# Shaping a minibinder against a YdhG-like protein

Our target was a YdhG-like domain-containing protein from Actinomycetota: MDCTMTDDPFSAFLTKVRDDAEATVTALDATIRQATELDRAIKWGKLTYAVNGDFHHWICATSVSKTTVTVTFHFGGLLADPDHAFRQGSSAFLRMLDFTTPESIDADLVSRMVTAAVERLDYFTAHWKEISSGAMAPSAP

And our starting point was this 63-residue minibinder: GPMDRIKEYLKDDPEMLESFKAVLISFDEKDKEKIKRIALSLLKKNNGDLKAFAEDMDKVDFQ

Here is the predicted structure of the unmutated complex.
């Protein structure tokens, strides 16, 4: 067992990221937590946010690469994104927002997406299998 | 490849597969291959016990 991490997941995460990402991670954490009350934990190298400790159905998570800070929304594909802000990979559900500086953060956008994700958590949990298999089209958010 | 084998191990837990894909997003391609090999090694070590795999993944240093 490795006990070198602090009890505060945010502080522990900051000890692991490059120095020039710390301000961006900090600003994102403040924005995400102001949108709604969420539990935090480090899961698989990411600062992960969940409702009522349900990290299996996490809301979003912050990760840091060499060049960017990324917030990944677990079921971002179920959220309204009329301005096409999300980056998408091959996943039906995963969506990403990328940032390089605290000034690049669109706090209203991040707050809206976190709030929307929390509001759609029960829908995702109830229907992800049917949507994933094609048996059900997702309802409009 | 290692991703196909990971998908086979995780076929009955697609939410965990999505969480693993989310790990890969923050890495460039060469580092993604390293992470995939670590994950596959942990899946093999745990003989497909996904709870044990997830606990081991929580301990990996993803720097």
């Amino acid at each position: 067992m490795d006990c070198t991490m602090t009890d505060d997941p945010f502080s522990a995460f900051l000890t692991k990221v490059r120095d020039d990402a710390e301000a961006t991670v900090t600003a994102l954490d403040a924005t995400i937590r102001q949108a709604t009350e969420l539990d935090r934990a480090i899961k698989w190298g990411k600062l992960t946010y969940a409702v009522n400790g349900d990290f299996h159905h996490w809301i979003c998570a912050t990760s840091v690469s060499k060049t960017t800070v990324t917030v990944t929304f677990h079921f971002g594909g179920l959220l309204a994104d009329p301005d096409h802000a999300f980056r998408q990979g091959s996943s039906a559900f995963l969506r990403m927002l990328d940032f390089t500086t605290p000034e690049s953060i669109d706090a209203d956008l991040v707050s809206r997406m976190v709030t929307a994700a929390v509001e759609r958590l029960d829908y995702f949990t109830a229907h992800w299998k049917e949507i994933s298999s094609g048996a059900m089209a997702p309802s409009a958010p | 490849g290692p991703m196909d084998r990971i998908k086979e191990y995780l076929k009955d837990d697609p939410e965990m597969l999505e969480s693993f894909k989310a790990v890969l997003i923050s890495f460039d391609e060469k580092d993604k291959e390293k992470i995939k090999r670590i994950a596959l090694s942990l899946l093999k070590k745990n003989n497909g016990d996904l709870k044990a795999f997830a606990e081991d993944m929580d301990k990996v240093d993803f720097q």

Let's get to know the site. The target presented a loop tryptophan, W44, and the binder surrounded it with M16, F20 and V23 from helix 2, F53 and M57 from helix 4, and F62 from its tail. Binder A54 and D58 added hydrogen bonds to the same residue. Helix 2 also lay across a broader target surface, running from H56 and W128 past W58 and L94 to M96.

Every structure and outcome here was computed, and none was confirmed by experiment. Each mutant was made from the best design so far and compared with it.

## 1. V23→A

Now, when it came to V23→A in helix 2, predicted binding got better. Valine had rested against target W44, and alanine still did. Further along the binder, S26 gained a contact with target S65, and D28 formed a salt bridge with target K66. Perhaps a single methyl group filled the space beside the tryptophan more comfortably than a branched side chain, letting nearby residues settle onto the target. The substitution was carried forward.

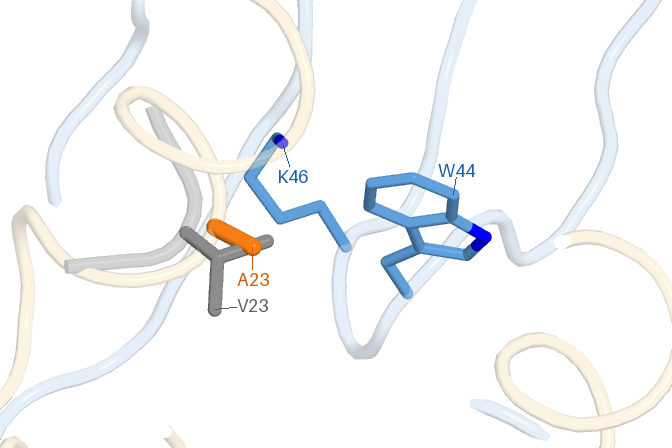
V23→A beside target W44 and K46, with the old side chain in gray, the new one in orange and target residues in blue. Dashes in these pictures mark polar contacts in a single prediction; the description keeps to bonds found in a majority of the models.

## 2. F62→Q

F62→Q, in the binder's tail, strongly disfavored predicted binding. The phenylalanine had lain against target W44 and G45, whereas the glutamine mutant could not be placed reliably on the target. A flexible, polar amide was probably a poor replacement for a broad aromatic face. F62 stayed.

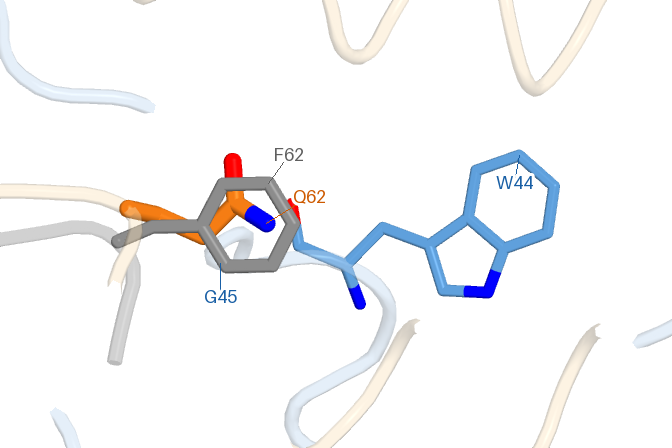
F62→Q with target W44 and G45.

## 3. I25→H

As for I25→H in helix 2, the binder ended up with far worse predicted binding. Histidine kept isoleucine's contact with target M96 and added a hydrogen bond to target R87. The backbone of binder A22 also gained a hydrogen bond to target K46, while binder S26 lost touch with target S65.

Notice that extra hydrogen bonds did not make a better design. A polar ring may have suited the methionine less than isoleucine did, though the contacts hardly explained so large a drop. I25 was retained.

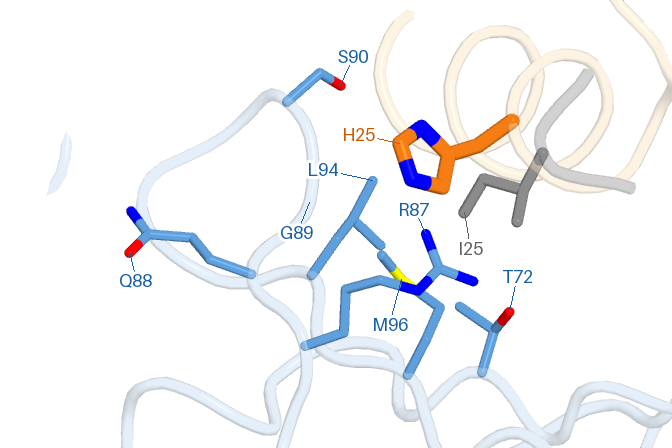
I25→H among target residues including T72, R87, L94 and M96.

## 4. F62→D

The predicted interface for F62→D was far worse than that of the best design so far. With the ring gone from target W44 and G45, no convincing bound arrangement emerged. Aspartate is short and charged, so it presumably covered little of that surface and was costly to take out of water. The mutant was set aside.

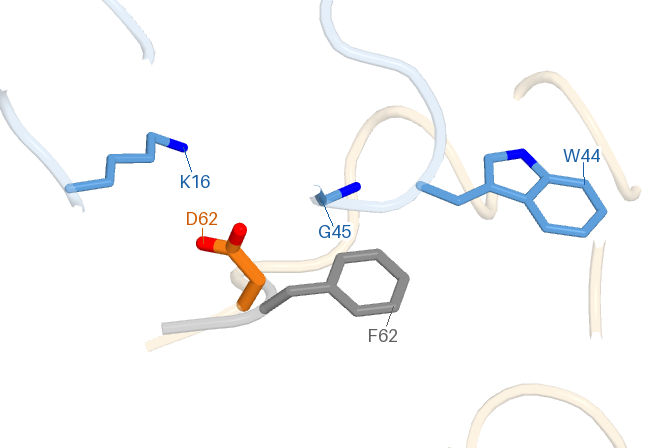
F62→D with target K16, W44 and G45.

## 5. E18→P

Given E18→P, the binder was expected to bind much more weakly. The glutamate had reached from helix 2 to make a hydrogen bond with target S91, and with proline the whole placement became uncertain. Proline's side chain cannot make that bond, and its backbone lacks the amide hydrogen a helix relies on, so it may also have distorted a major binding helix. E18 remained.

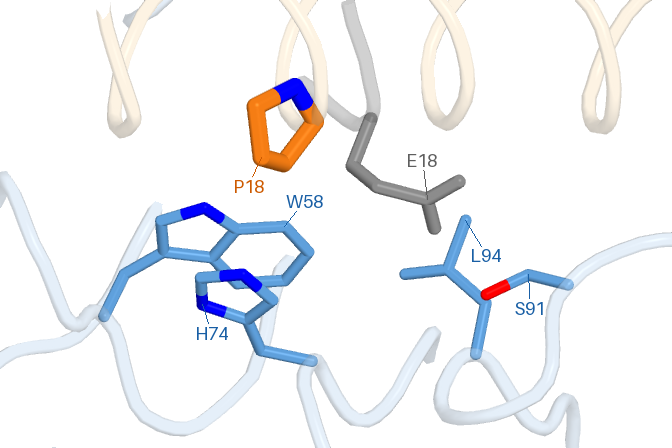
E18→P near target W58, H74, S91 and L94.

## 6. F62→P

With F62→P, computed binding came out far weaker than for the best design so far. Once again, removing the tail's ring from target W44 and G45 left no trustworthy complex. Proline is largely nonpolar, which suggested that being nonpolar was not enough here, although its rigid backbone could also have redirected the tail. It was not kept.

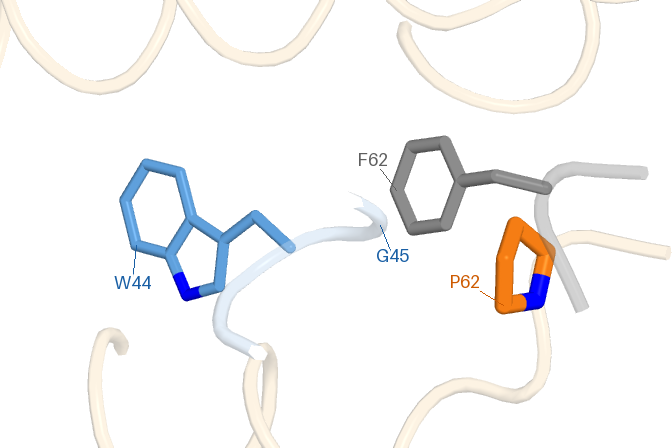
F62→P beside target W44 and G45.

## 7. M16→H

When it came to M16→H in helix 2, predicted binding got much worse. Methionine had formed part of the pocket around target W44, and the mutant found no well-defined position on the target. A flexible, greasy chain can mold itself to a tryptophan, which the stiffer and more polar histidine probably could not do here. M16 stayed.

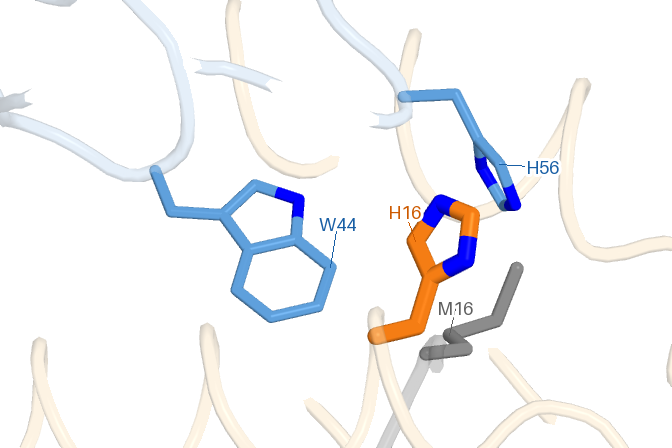
M16→H with target W44 and H56.

## 8. A23→D

A23→D, also in helix 2, weighed heavily against binding in the prediction. Alanine's methyl group had touched target W44, but the aspartate mutant gave no dependable structure of the complex. The likely difficulty was burying a negative charge against the tryptophan in an otherwise hydrophobic pocket. Alanine was retained.

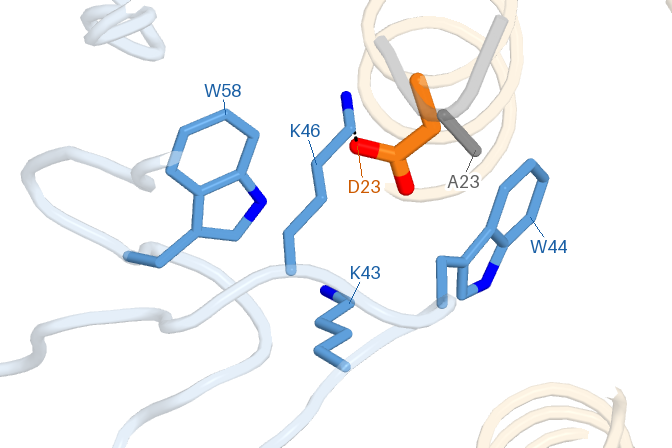
A23→D amid target K43, W44, K46 and W58.

## 9. A23→L

As for A23→L, the modelled binder ended up binding worse. Leucine touched target W44, as alanine had, but binder S26 came away from target S65, and binder F62 from target G45. Remember that the S26 contact had first appeared when valine gave way to alanine. Together, these results suggested that extra bulk here propped the surfaces apart. Leucine was not adopted.

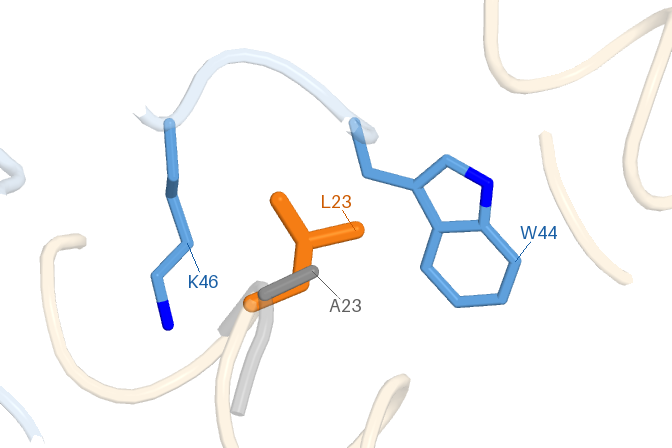
A23→L beside target W44 and K46.

## 10. D58→I

For D58→I in helix 4, the computed interface fell far below that of the best design so far. Aspartate had made a salt bridge with target K43 and a hydrogen bond to target W44. Isoleucine's side chain could offer neither, and the binder's position became unreliable. This spot seemed to call for a polar group able to hydrogen-bond, so D58 remained a better match and stayed in the design.

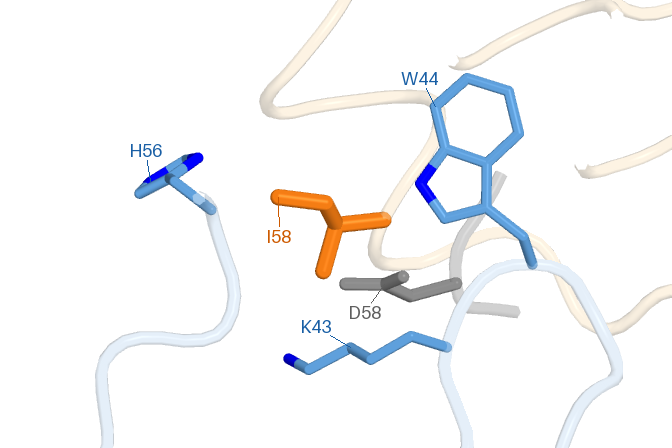
D58→I with target K43, W44 and H56.

## 11. A23→G

Once given A23→G, the binder was predicted to bind far worse. Glycine removed the methyl group that had met target W44, and no credible docking remained. It may have left a cavity, loosened helix 2, or both. So smaller was not always better: alanine outperformed the residues tried on either side of it in size, and it stayed.

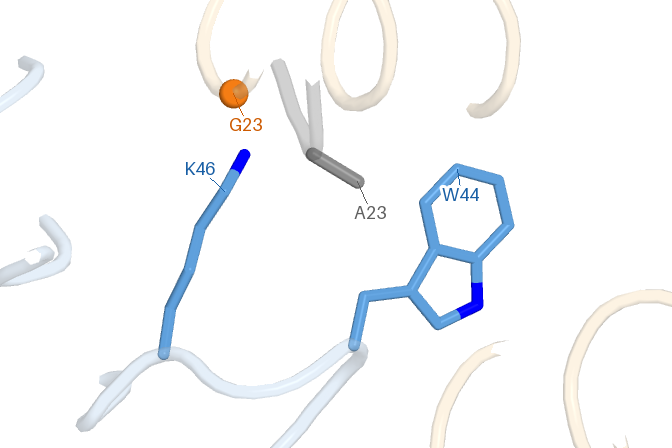
A23→G near target W44 and K46.

## 12. D58→N

With D58→N, predicted binding came out about equal to that of the best design so far. The salt bridge to target K43 disappeared, but asparagine made a hydrogen bond to the backbone of target W44. Compare that with isoleucine: hydrogen bonding from a short polar side chain apparently mattered more than the charge. With no clear gain, D58 was kept.

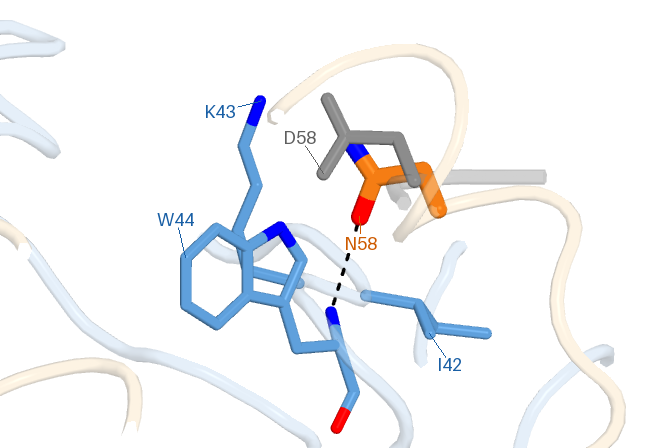
D58→N beside target I42, K43 and W44.

## 13. F53→D

Now, with F53→D in helix 4, modelled binding got far worse. Phenylalanine had lined the pocket for target W44, and the mutant could not be positioned with any certainty. Swapping a large hydrophobic ring for a small charged group probably spoiled that pocket, and may have disturbed the binder's own core. F53 stayed.

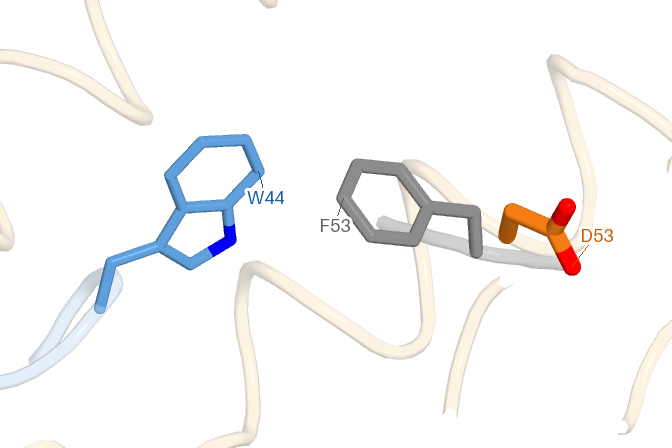
F53→D laid onto the earlier design's pose, with target W44.

## 14. A22→R

A22→R in helix 2 sharply disfavored predicted binding. Alanine had nestled against target W58 and L94, whereas arginine yielded no reliable bound structure. The helix seemed to run too close to this hydrophobic patch to admit a long, charged side chain. A22 was retained.

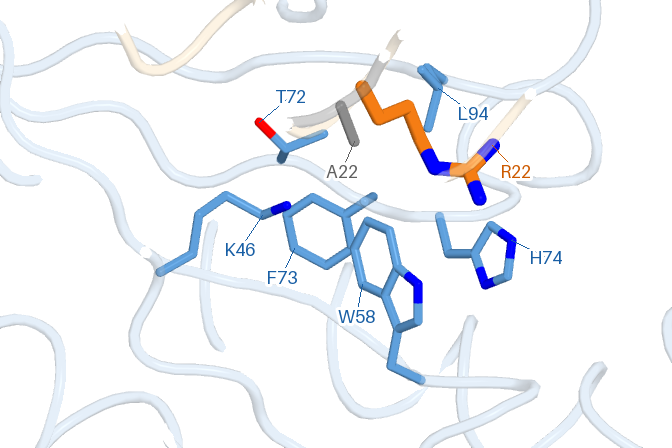
A22→R laid onto the earlier design's pose, with target residues including K46, W58, H74 and L94.

## 15. F62→Y

As for F62→Y, the binder ended up with better predicted binding. Tyrosine lay against target W44 and G45 just as phenylalanine had, preserving the aromatic face that glutamine, aspartate and proline all lacked. Its hydroxyl may have suited a partly exposed position in the tail, but the unchanged contacts did not explain the gain. Y62 was carried forward alongside A23.

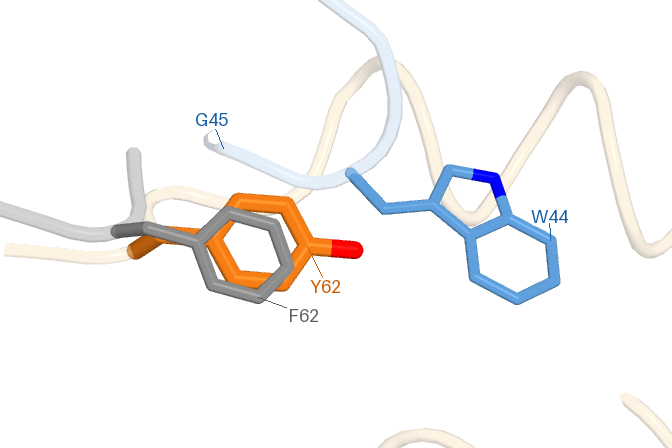
F62→Y with target W44 and G45.

## 16. E15→A

The predicted interface for E15→A, early in helix 2, was far better than that of the best design so far. Glutamate had made hydrogen bonds to target H56, H57 and W128. Alanine gave those up, stayed in contact with H56 and W128, and gained a hydrogen bond from its backbone to target H74. Its neighbors benefited too: binder P14 now met target K129 and S132, and binder E18 met target F93.

Why might giving up hydrogen bonds have helped? Plausibly, the glutamate cost more in space and lost hydration than its bonds repaid, and alanine let the helix sit closer. A15 joined A23 and Y62 in the design.

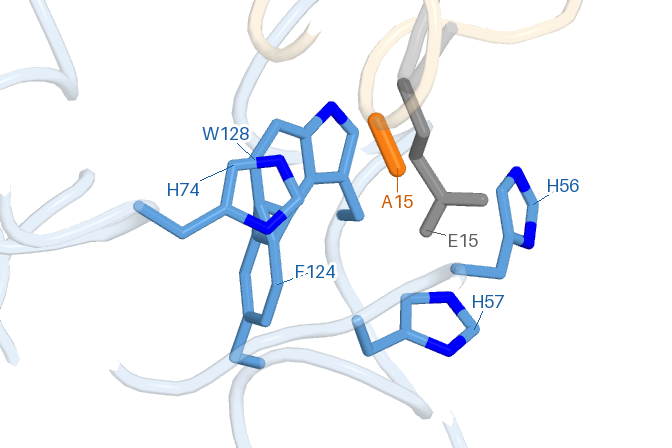
E15→A among target H56, H57, H74, F124 and W128.

## 17. E18→Y

Given E18→Y, the binder was expected to bind far less well. By now this helix 2 glutamate had a hydrogen bond to target S91 and lay along target F93, L94 and W128. Tyrosine kept only the F93 and L94 contacts. Binder P14 also lost target K129 and S132, and binder A15 lost target H56. The bulky ring may have levered the start of the helix away from the surface. E18 stayed.

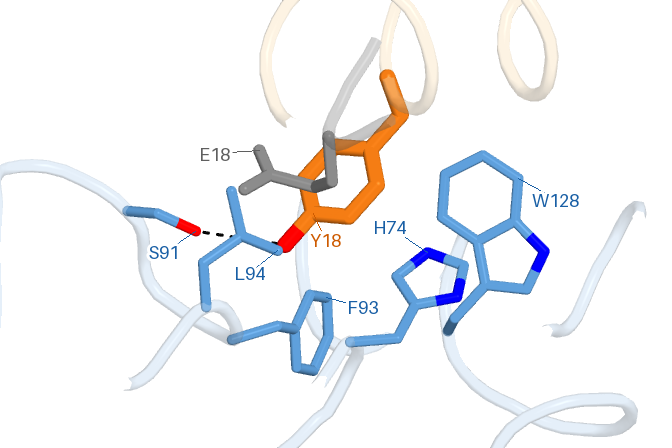
E18→Y with target H74, S91, F93, L94 and W128.

## 18. P14→A

With P14→A, at the start of helix 2, computed binding came out about level with the best design so far. Alanine still touched target W128 but no longer reached K129 or S132, and binder M16 lost its contact with target W44. Those contacts were apparently dispensable in this mutant, a reminder that a lost contact need not mean a poorer design. P14 was kept.

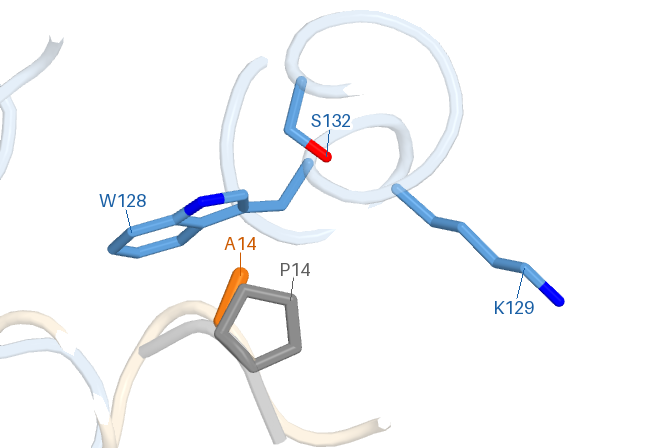
P14→A beside target W128, K129 and S132.

## 19. S26→L

When it came to S26→L, in the loop after helix 2, predicted binding got far worse. Serine had made a hydrogen bond to target S63 and rested against target S65. Leucine only grazed target K46, S63, T70 and T72. It seemed to have traded a well-placed hydroxyl for a greasy group with little to grip on these polar strands. S26 remained.

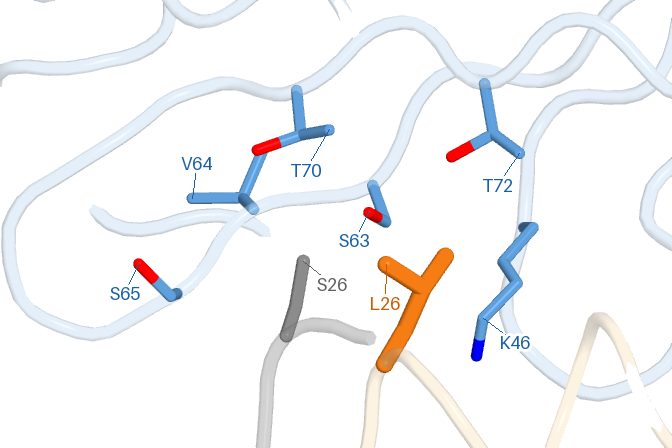
S26→L near target residues including K46, S63, S65, T70 and T72.

## The resulting design and what the target favored

The best design overall combined E15→A, V23→A and F62→Y. Its interface was modelled with confidence, and it was predicted to bind far better than the starting design.

Its sequence was: GPMDRIKEYLKDDPAMLESFKAALISFDEKDKEKIKRIALSLLKKNNGDLKAFAEDMDKVDYQ

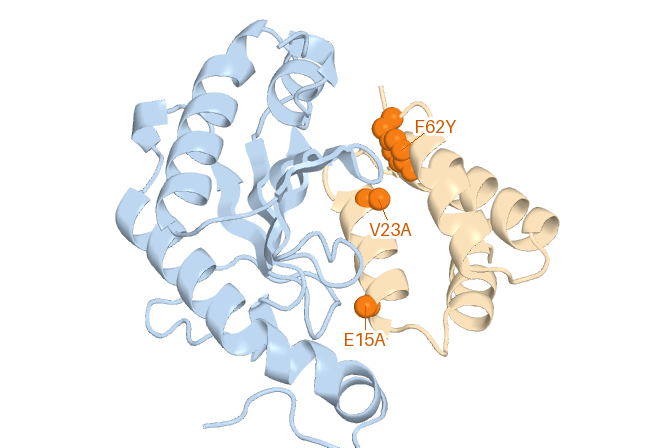
The whole final complex, with the target in pale blue, the binder in pale orange and the side chains that differ from the start as orange spheres.

So what did this target want from a binder? The predictions favored a close hydrophobic enclosure for target W44, built from binder M16, F20, A23, F53, M57 and Y62, though F20 and M57 were never varied. Binder position 23 did best with a single methyl group, and position 62 with an aromatic ring, preferably tyrosine. At position 58, a short hydrogen-bonding side chain served, whether aspartate or asparagine.

Along the rest of the binder's helix 2 and the loop beyond it, the predictions favored alanine at 15 and 22, facing the target's aromatic residues, and hydrophobic isoleucine at 25. They preferred glutamate at 18 and serine at 26, which reached target S91 and S63 respectively, while position 14 accepted proline or alanine. They argued against charged or polar replacements in the pocket lining, proline or glycine in the middle of helix 2, and added bulk wherever a small side chain already met the target.